Biochemist: A tryptophan sits on a helix at this site, among loops carrying arginines and tyrosines. The target is a bacterial nitroreductase, and the design is a 73-residue minibinder.

Target: MSNTFFDAIRHRRSIYAISKEAVISDEKIQEIVEEAVKHTPSSFNSQSSRVLVLLGEQSDKFWDLTTETLRVVTGGGEGFASTEEKMAAFRSGYGTILFFEDESVVRGLQEKFPSYEANFPIWSNQSNGMLQLVVWTALEAEGLGASLQHYNPLVDEQVKKEWSVPENWKLIAQLPFGKPVAPAGEKQFQPISERVKVSK

Starting binder: GSSYMELLARLMEELREAARHSDDEGEVERAARKLKFAVLDYRDDDSIDSPSDVVNFALRELKEWRRRQRRRR

In silico complex, binder last:
């Protein structure tokens, strides 16, 4: 039990093959996201992160609009089939978590503390990244699989229109999730001694 | 991992070279499409997917090339 957190960290992988089979209730998904949002720290305790949970048909709509956006920007055609297949895999999942930052909070801090003007956008993204990892890890600890995607800023206008997202909410990342259909492959690790140094 | 990043670097350079040296819109468009699809098709066993910046780079290169062609008359 002393390593339950690290069991969850080691378990979390990028899982692309996902399905619509229910694993936990919609209420439990909401509770996980709310706990993560509540307890993930932020610079100056700004609490600037925002989340939209898309379930079922709403998740399907997100991947449909993303697919169409990608078809336009690529020109479509024969080369698009592999991209369509990847989009269909995300669409086959149970839901998608959309992560945002409230830029009005960031701007407000920049105005209050001009000496940190360049820092607040960086710290805002760092806070959102921590939230993304917490949600991802917690969902996979419950038996779901997920992967972290960045189709922003290509889809931002369509997302705002479809779900009436507030103008100040900047889309940061997307997390499609669902019951895993296949495990992740074997992961290779770079030498730890080159990534961690201890000074006494 | 690193073979994918080497592929992307190569495709980005191919697009830059075509955009700098070619008068053939088809050549520049093909290089841009090749790069866009390479990044959009990527997946890996424990990676984070970030295709939009590379797609936007490819769109920008083609747009700038077209703008330069219009100025040449």
């Amino acid at each position: 039990m002393s390593n339950t957190f690290f069991d969850a960290i080691r378990h979390r992988r990028s899982i692309y093959a996902i399905s619509k089979e229910a694993v936990i209730s919609d209420e439990k998904i909401q509770e996980i996201v709310e706990e993560a949002v509540k307890h993930t720290p932020s610079s100056f305790n700004s609490q600037s992160s925002r989340v939209l949970v898309l379930l079922g048909e709403q998740s399907d709509k997100f991947w449909d609009l993303t697919t169409e956006t990608l078809r336009v920007v690529t020109g479509g055609g024969e080369g698009f089939a592999s991209t369509e297949e990847k989009m269909a895999a995300f669409r086959s999942g149970y839901g998608t978590i959309l992560f945002f930052e409230d830029e009005s909070v960031v701007r407000g801090l920049q105005e209050k503390f001009p000496s940190y003007e360049a820092n607040f956008p960086i710290w805002s993204n760092q806070s959102n990244g921590m939230l993304q990892l917490v949600v991802w890890t917690a969902l996979e600890a419950e038996g779901l699989g997920a992967s972290l995607q960045h189709y922003n800023p290509l889809v931002d206008e369509q997302v705002k229109k479809e779900w009436s997202v507030p103008e100040n909410w900047k889309l940061i990342a997307q997390l499609p999730f669902g019951k895993p259909v296949a495990p992740a492959g074997e992961k290779q690790f770079q030498p730890i001694s080159e990534r961690v140094k201890v000074s006494k | 991992g690193s073979s994918y990043m080497e592929l992307l670097a190569r495709l980005m350079e191919e697009l830059r070279e075509a955009a700098r040296h070619s008068d053939d819109e088809g050549e520049v468009e093909r290089a841009a499409r090749k790069l866009k699809f390479a990044v959009l098709d990527y997946r890996d066993d424990d990676s984070i997917d970030s295709p939009s910046d590379v797609v936007n780079f490819a769109l920008r290169e083609l747009k700038e090339w077209r703008r330069r062609q219009r100025r040449r008359r």

Structural biologist: Every structure and outcome here is computed from models of the interface, and none is measured. Each variant is compared with the best design so far, the incumbent.

Biochemist: Would you estimate that Asp46Met, in the binder's loop, strengthens, weakens or preserves binding?

Structural biologist: The starting binder has no reliable placement, so Asp46 has no known partners. The swap weakens binding, by this estimate. The variant is just as hard to place, so contacts cannot say why.

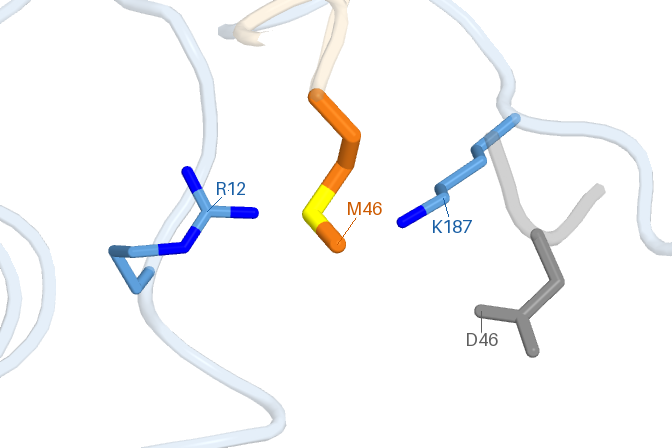
Asp46Met near target Arg12 and Lys187, with the old binder laid onto the new pose, the old side chain gray, the new one orange and target residues blue. Here and below, any dashes link polar atoms that lie close in one sampled model; the description keeps to bonds found in a majority of the models.

Biochemist: Tag Asp44Glu + Asp46Ile + Pro51Leu as better, worse or a tie.

Structural biologist: These two loop aspartates and the third helix's proline have no assignable contacts. Worse, in the prediction. The pose remains uncertain, and no swap can be singled out.

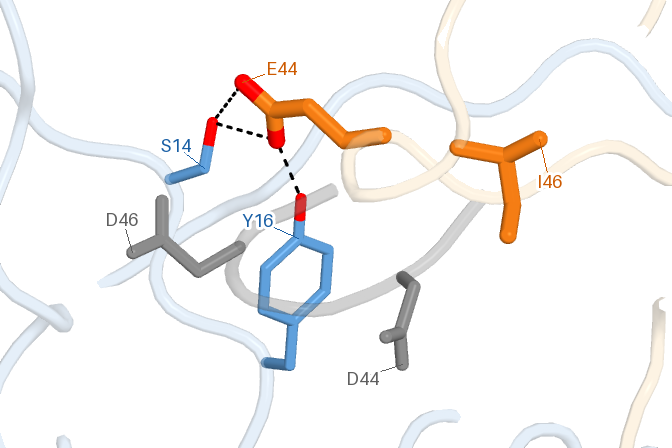
Asp46Ile and Asp44Glu near target Ser14 and Tyr16, with the old binder laid onto the new pose.

Biochemist: What would you expect from Lys36Met + Arg43Ile + Asp45Pro?

Structural biologist: Lys36 is in the second helix and the others in the loop, all without known partners. Expect much stronger binding, and a confident pose. Met36 lies against target Thr74, and Ile43 against target Tyr16. Pro45 makes a backbone hydrogen bond with target Ser14 and rests on target Gly185 and Glu186. Nonpolar side chains may fit better and proline may stiffen the loop, but the credit is shared. This becomes the incumbent.

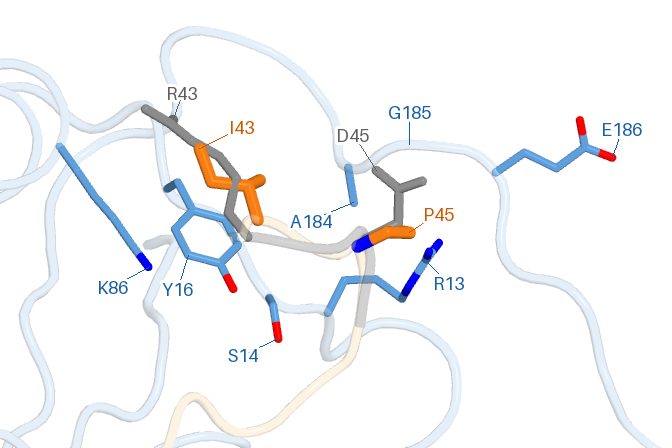
Asp45Pro and Arg43Ile among target Arg13, Ser14, Tyr16, Lys86 and Glu186.

Biochemist: Would I regret ordering Asp49Ser?

Structural biologist: In the loop, Asp49 hydrogen-bonds to target Tyr16 and Gln149, forms a salt bridge with target Lys86, and pairs its backbone with target Leu148 and His150. Probably, as predicted binding gets much worse. Serine keeps the backbone bonds and the Gln149 bond but loses Tyr16 and Lys86. It seems too short and uncharged to serve this polar cluster.

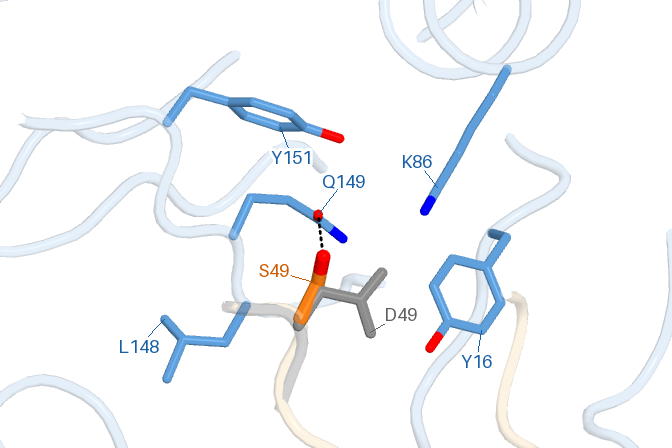
Asp49Ser with target Tyr16, Lys86, Leu148 and Gln149.

Biochemist: How does Ser50His alter the interaction?

Structural biologist: This loop serine only grazes target His150. The modelled interaction is enhanced. The new ring settles against His150, probably covering surface that serine cannot reach. His50 joins the incumbent.

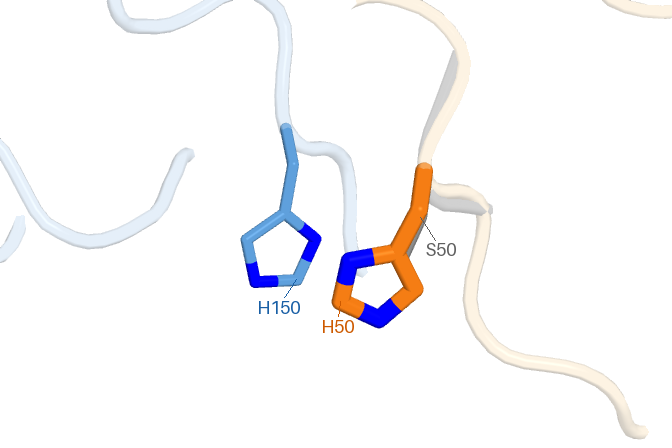
Ser50His beside target His150.

Biochemist: Up, down or flat for Ile48Met?

Structural biologist: Ile48 extends from the loop onto the target's tryptophan, Trp136, and its Leu148. Predicted binding goes up. Methionine has the same partners, and its flexible, unbranched chain may fit them better. Binder Asp46 also trades a hydrogen bond to target Ser14 for a salt bridge with target Arg13. Binder His50 gains a hydrogen bond to target His150, which binder Pro51 stops touching. Met48 is carried forward.

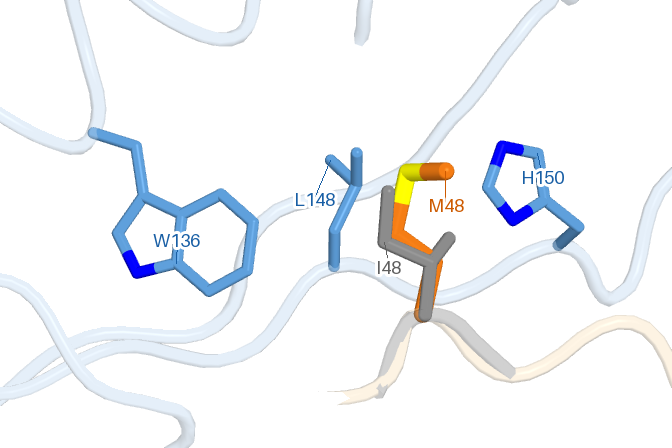
Ile48Met with target Trp136, Leu148 and His150.

Biochemist: What is your estimate for Ile43Ala + Met48Ile + Val55Phe?

Structural biologist: Ile43 touches target Tyr16 and Lys86, Met48 touches target Trp136 and Leu148, and Val55, in the third helix, touches target Leu154. The set greatly weakens binding, by this estimate. Ala43 loses Lys86, and binder His50 loses its hydrogen bond, although Phe55 adds target Leu70, Val73 and Thr74. Undoing Met48 probably contributes, but the other swaps' shares are unknown.

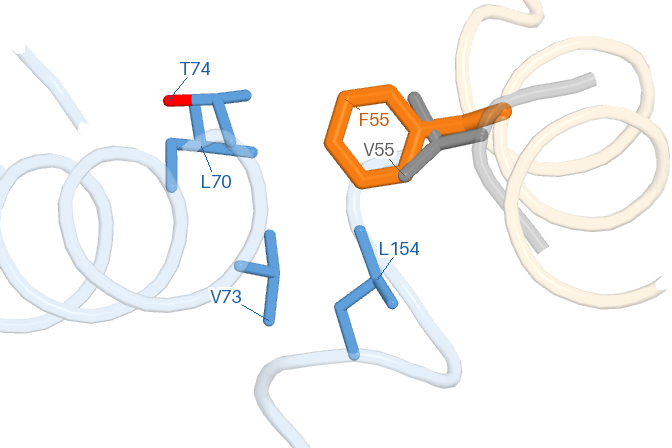
Val55Phe among target Leu70, Val73, Thr74 and Leu154.

Biochemist: Better, worse or a tie for Asp44Ser?

Structural biologist: Asp44 hydrogen-bonds to target Tyr16 through its backbone. A predicted tie, so the incumbent stays. Serine makes the same bond, which likely explains the tolerance. Two salt bridges drop out, binder Asp46 to target Arg13 and binder Asp49 to target Lys86, so neither looks indispensable.

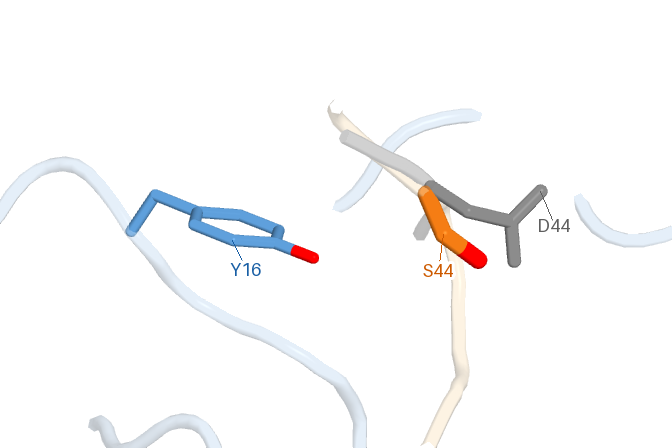
Asp44Ser beside target Tyr16.

Biochemist: What should I expect from Ser47Gly?

Structural biologist: Ser47, in the loop, makes a backbone hydrogen bond to target Ser14. Expect much weaker binding. The model can no longer place the binder reliably. Glycine could make that bond too, so I suspect its flexibility unsettles the loop.

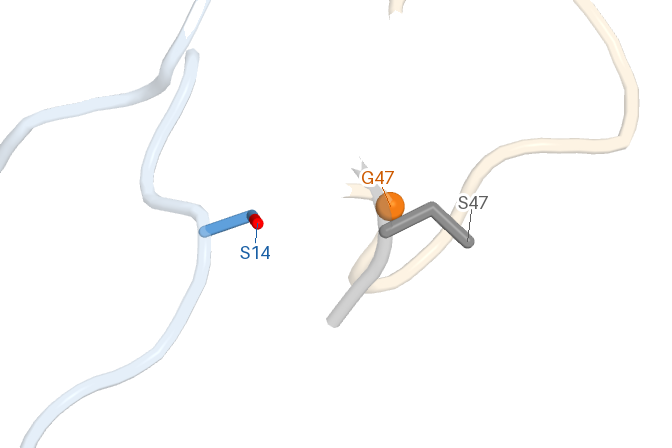
Ser47Gly beside target Ser14.

Biochemist: Is Met5Leu + Asp44Ser + Ser52Ala an order I'd regret?

Structural biologist: Met5, in the first helix, has no steady partner, and Asp44 has its backbone bond. Ser52, in the third helix, hydrogen-bonds to the backbone of target His150, Tyr151 and Asn152 and touches target Leu154. Not really, since predicted binding is about unchanged. Leu5 stays clear, and Ser44 behaves as before. Ala52 loses the hydrogen bonds but nestles against Tyr151 and Leu154.

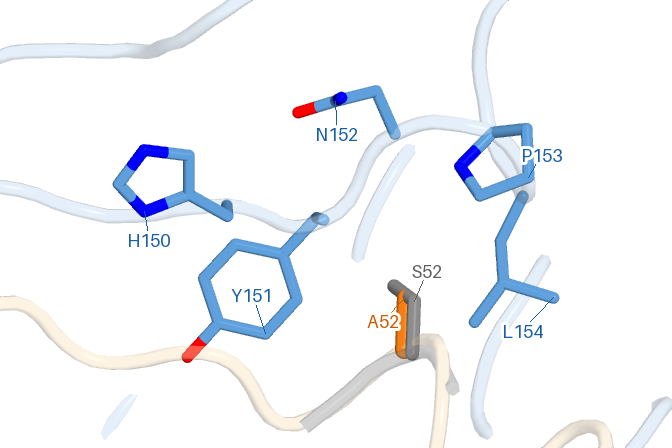
Ser52Ala beside the target stretch from His150 to Leu154.

Biochemist: And what does Ser52Ala alone do to the interaction?

Structural biologist: It removes that same hydrogen-bonding hydroxyl, and leaves the modelled interaction essentially unaltered. Alanine again meets target Tyr151 and Leu154, so nonpolar contact may make up for the lost bonds. The incumbent keeps serine.

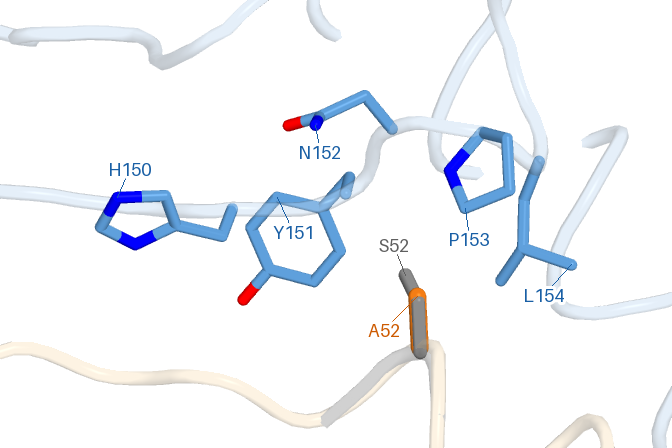
Ser52Ala alone, with target His150, Tyr151, Asn152 and Leu154.

Biochemist: Is Arg33Gln + Asn56Leu + Leu62Arg up, down or flat?

Structural biologist: From the second helix, Arg33 hydrogen-bonds to the backbone of target Thr74 and Gly76. In the third, Asn56 skims target Pro153 and Leu154, and Leu62 has no regular partner. Down, in the prediction. Gln33 keeps only Thr74, Leu56 packs against both neighbors, and Arg62 brushes target Val73. Binder His50 loses its hydrogen bond, but the cause remains unclear.

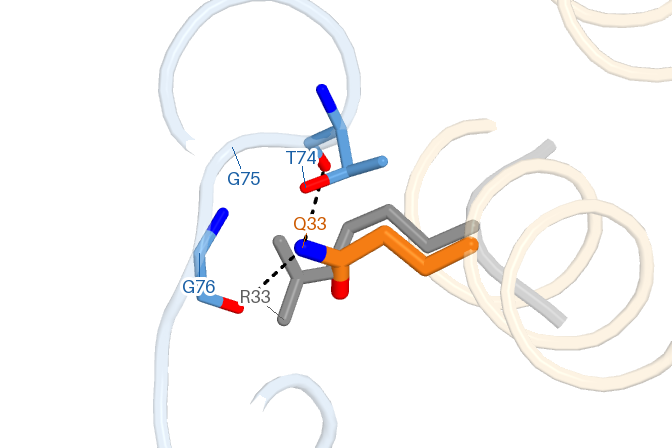
Arg33Gln near target Thr74, Gly75 and Gly76.

Biochemist: How do you estimate Arg33His + Asp46Glu + Pro51Gln affects binding?

Structural biologist: Arg33 has those backbone partners, Asp46 forms salt bridges with target Arg12, Arg13 and Lys187, and Pro51 rests on target Tyr151. It weakens binding sharply, by this estimate. His33 loses target Gly76, Glu46 loses the Lys187 salt bridge, and Gln51 adds hydrogen bonds to target Gln149, His150 and Tyr151. Binder Pro45 and His50 each lose a hydrogen bond, so the swaps may jointly distort the loop.

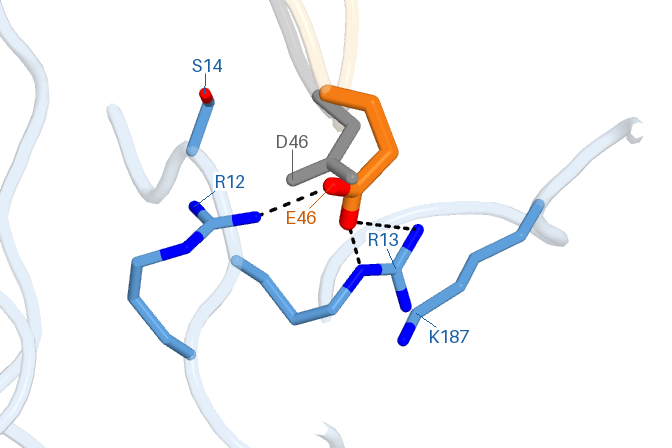
Asp46Glu among target Arg12, Arg13, Ser14 and Lys187.

Biochemist: Which tag does Asp49Gly get?

Structural biologist: Asp49 still engages target Tyr16, Lys86 and Gln149, with backbone bonds to Leu148 and His150. Far worse, as computed. Glycine keeps only a backbone bond to His150, and binder Pro45 loses several contacts. Together with the serine result, this suggests that aspartate's side chain anchors the loop through several partners at once.

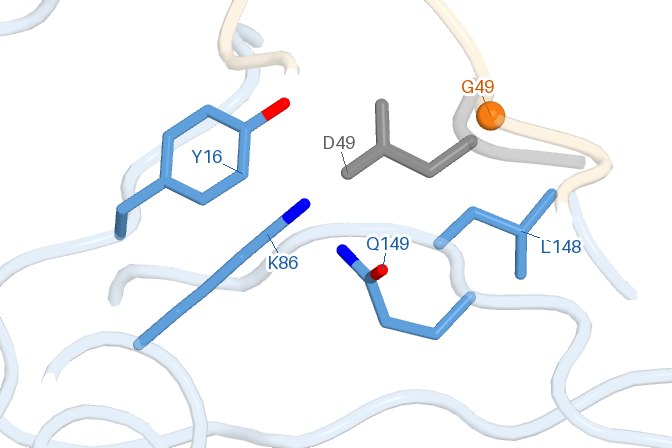
Asp49Gly with target Tyr16, Lys86, Leu148 and Gln149.

Biochemist: What would you expect of Arg72Lys?

Structural biologist: Arg72, near the end of the third helix, makes no lasting target contact. Expect roughly unchanged binding. Lysine keeps the charge and also stays off the interface.

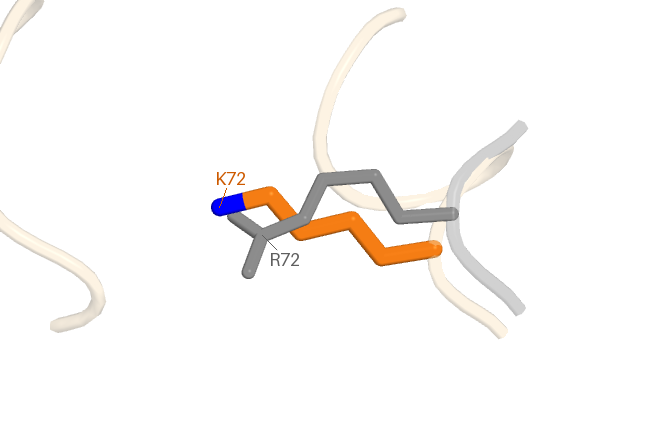
Arg72Lys, with no target residue close enough to draw.

Biochemist: Would I regret Arg33Gln on its own?

Structural biologist: Arg33 bonds to the backbone of target Thr74 and Gly76. Not really, as predicted binding holds about level. Glutamine reaches both this time, so a hydrogen-bond donor seems sufficient without the charge. The earlier loss with Gln33 probably involves its companion swaps.

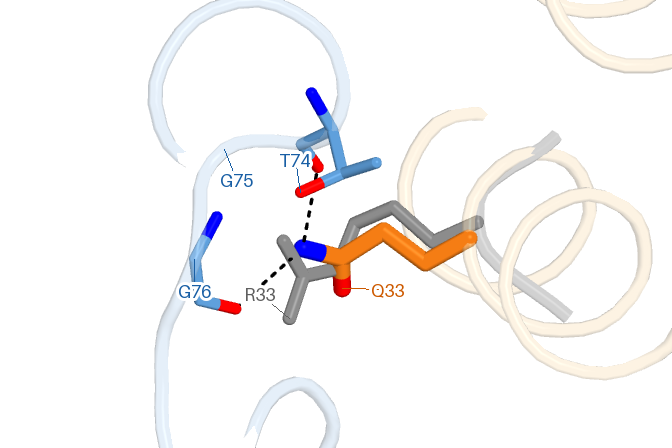
Arg33Gln alone, near target Thr74, Gly75 and Gly76.

Biochemist: How does Ser2Arg change the interaction?

Structural biologist: Ser2, in the first helix, has no consistent partner. The computed interaction is about the same, probably because arginine finds none either.

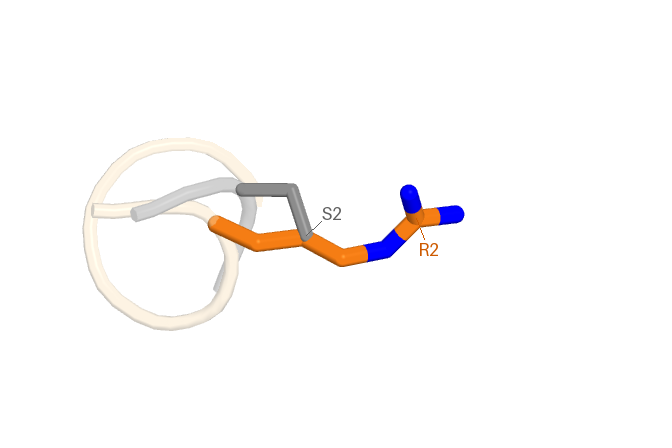
Ser2Arg, with no target residue within drawing range.

Biochemist: Up, down or flat with Leu40Ile + Asp46Glu + Asp49Gln?

Structural biologist: Leu40, in the second helix, touches target Leu70 and Thr83, and its backbone bonds to target Lys86. Asp46 and Asp49 hold their polar clusters. Far down, by prediction. Ile40 keeps its partners, while Glu46 again loses the salt bridge to target Lys187. Gln49 hydrogen-bonds to target Tyr16 and Lys86 but gives up its salt bridge and the bond to target Gln149. Binder Pro45 loses its bond to target Ser14. Longer side chains may displace the loop, though no swap is isolated.

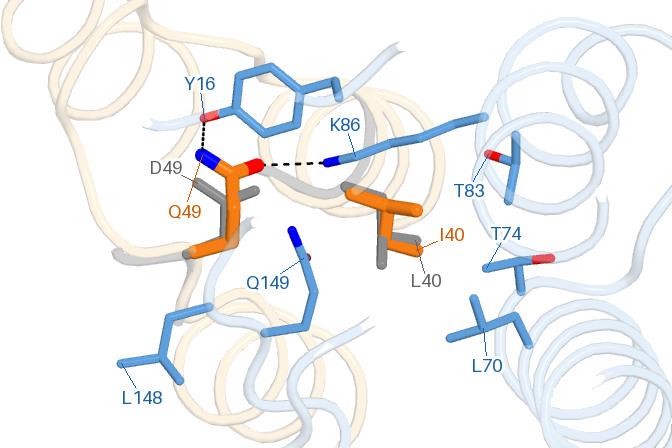
Asp49Gln and Leu40Ile with target Tyr16, Leu70, Thr83, Lys86 and Gln149.

Biochemist: Which design is best overall?

Structural biologist: The one carrying Lys36Met + Arg43Ile + Asp45Pro + Ile48Met + Ser50His, with a confident pose and far better predicted binding than the start.

Final binder: GSSYMELLARLMEELREAARHSDDEGEVERAARKLMFAVLDYIDPDSMDHPSDVVNFALRELKEWRRRQRRRR

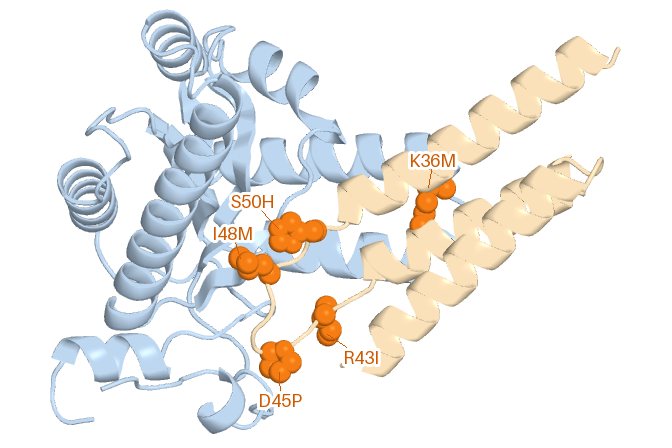
The final complex, with the target pale blue, the binder pale orange and side chains that differ from the start as orange spheres.

Biochemist: So what does this target want from a binder?

Structural biologist: The predictions favor a well-defined loop across binder positions 43 to 50. They favor aspartate at 49 for target Tyr16, Lys86 and Gln149, methionine at 48 for target Trp136 and Leu148, and histidine at 50 for target His150. Binder Met36, Ile43 and Pro45 help as a set. Aspartate at 46 suits the target's basic patch, although the evidence against glutamate comes only from combined swaps.

Binder position 33 accepts arginine or glutamine, 44 aspartate or serine, and 52 serine or alanine, while the swaps tried near the chain ends matter little. The models argue against glycine at 47 or 49, against shortening Asp49 to serine, and against adding contacts elsewhere while the loop loses its own.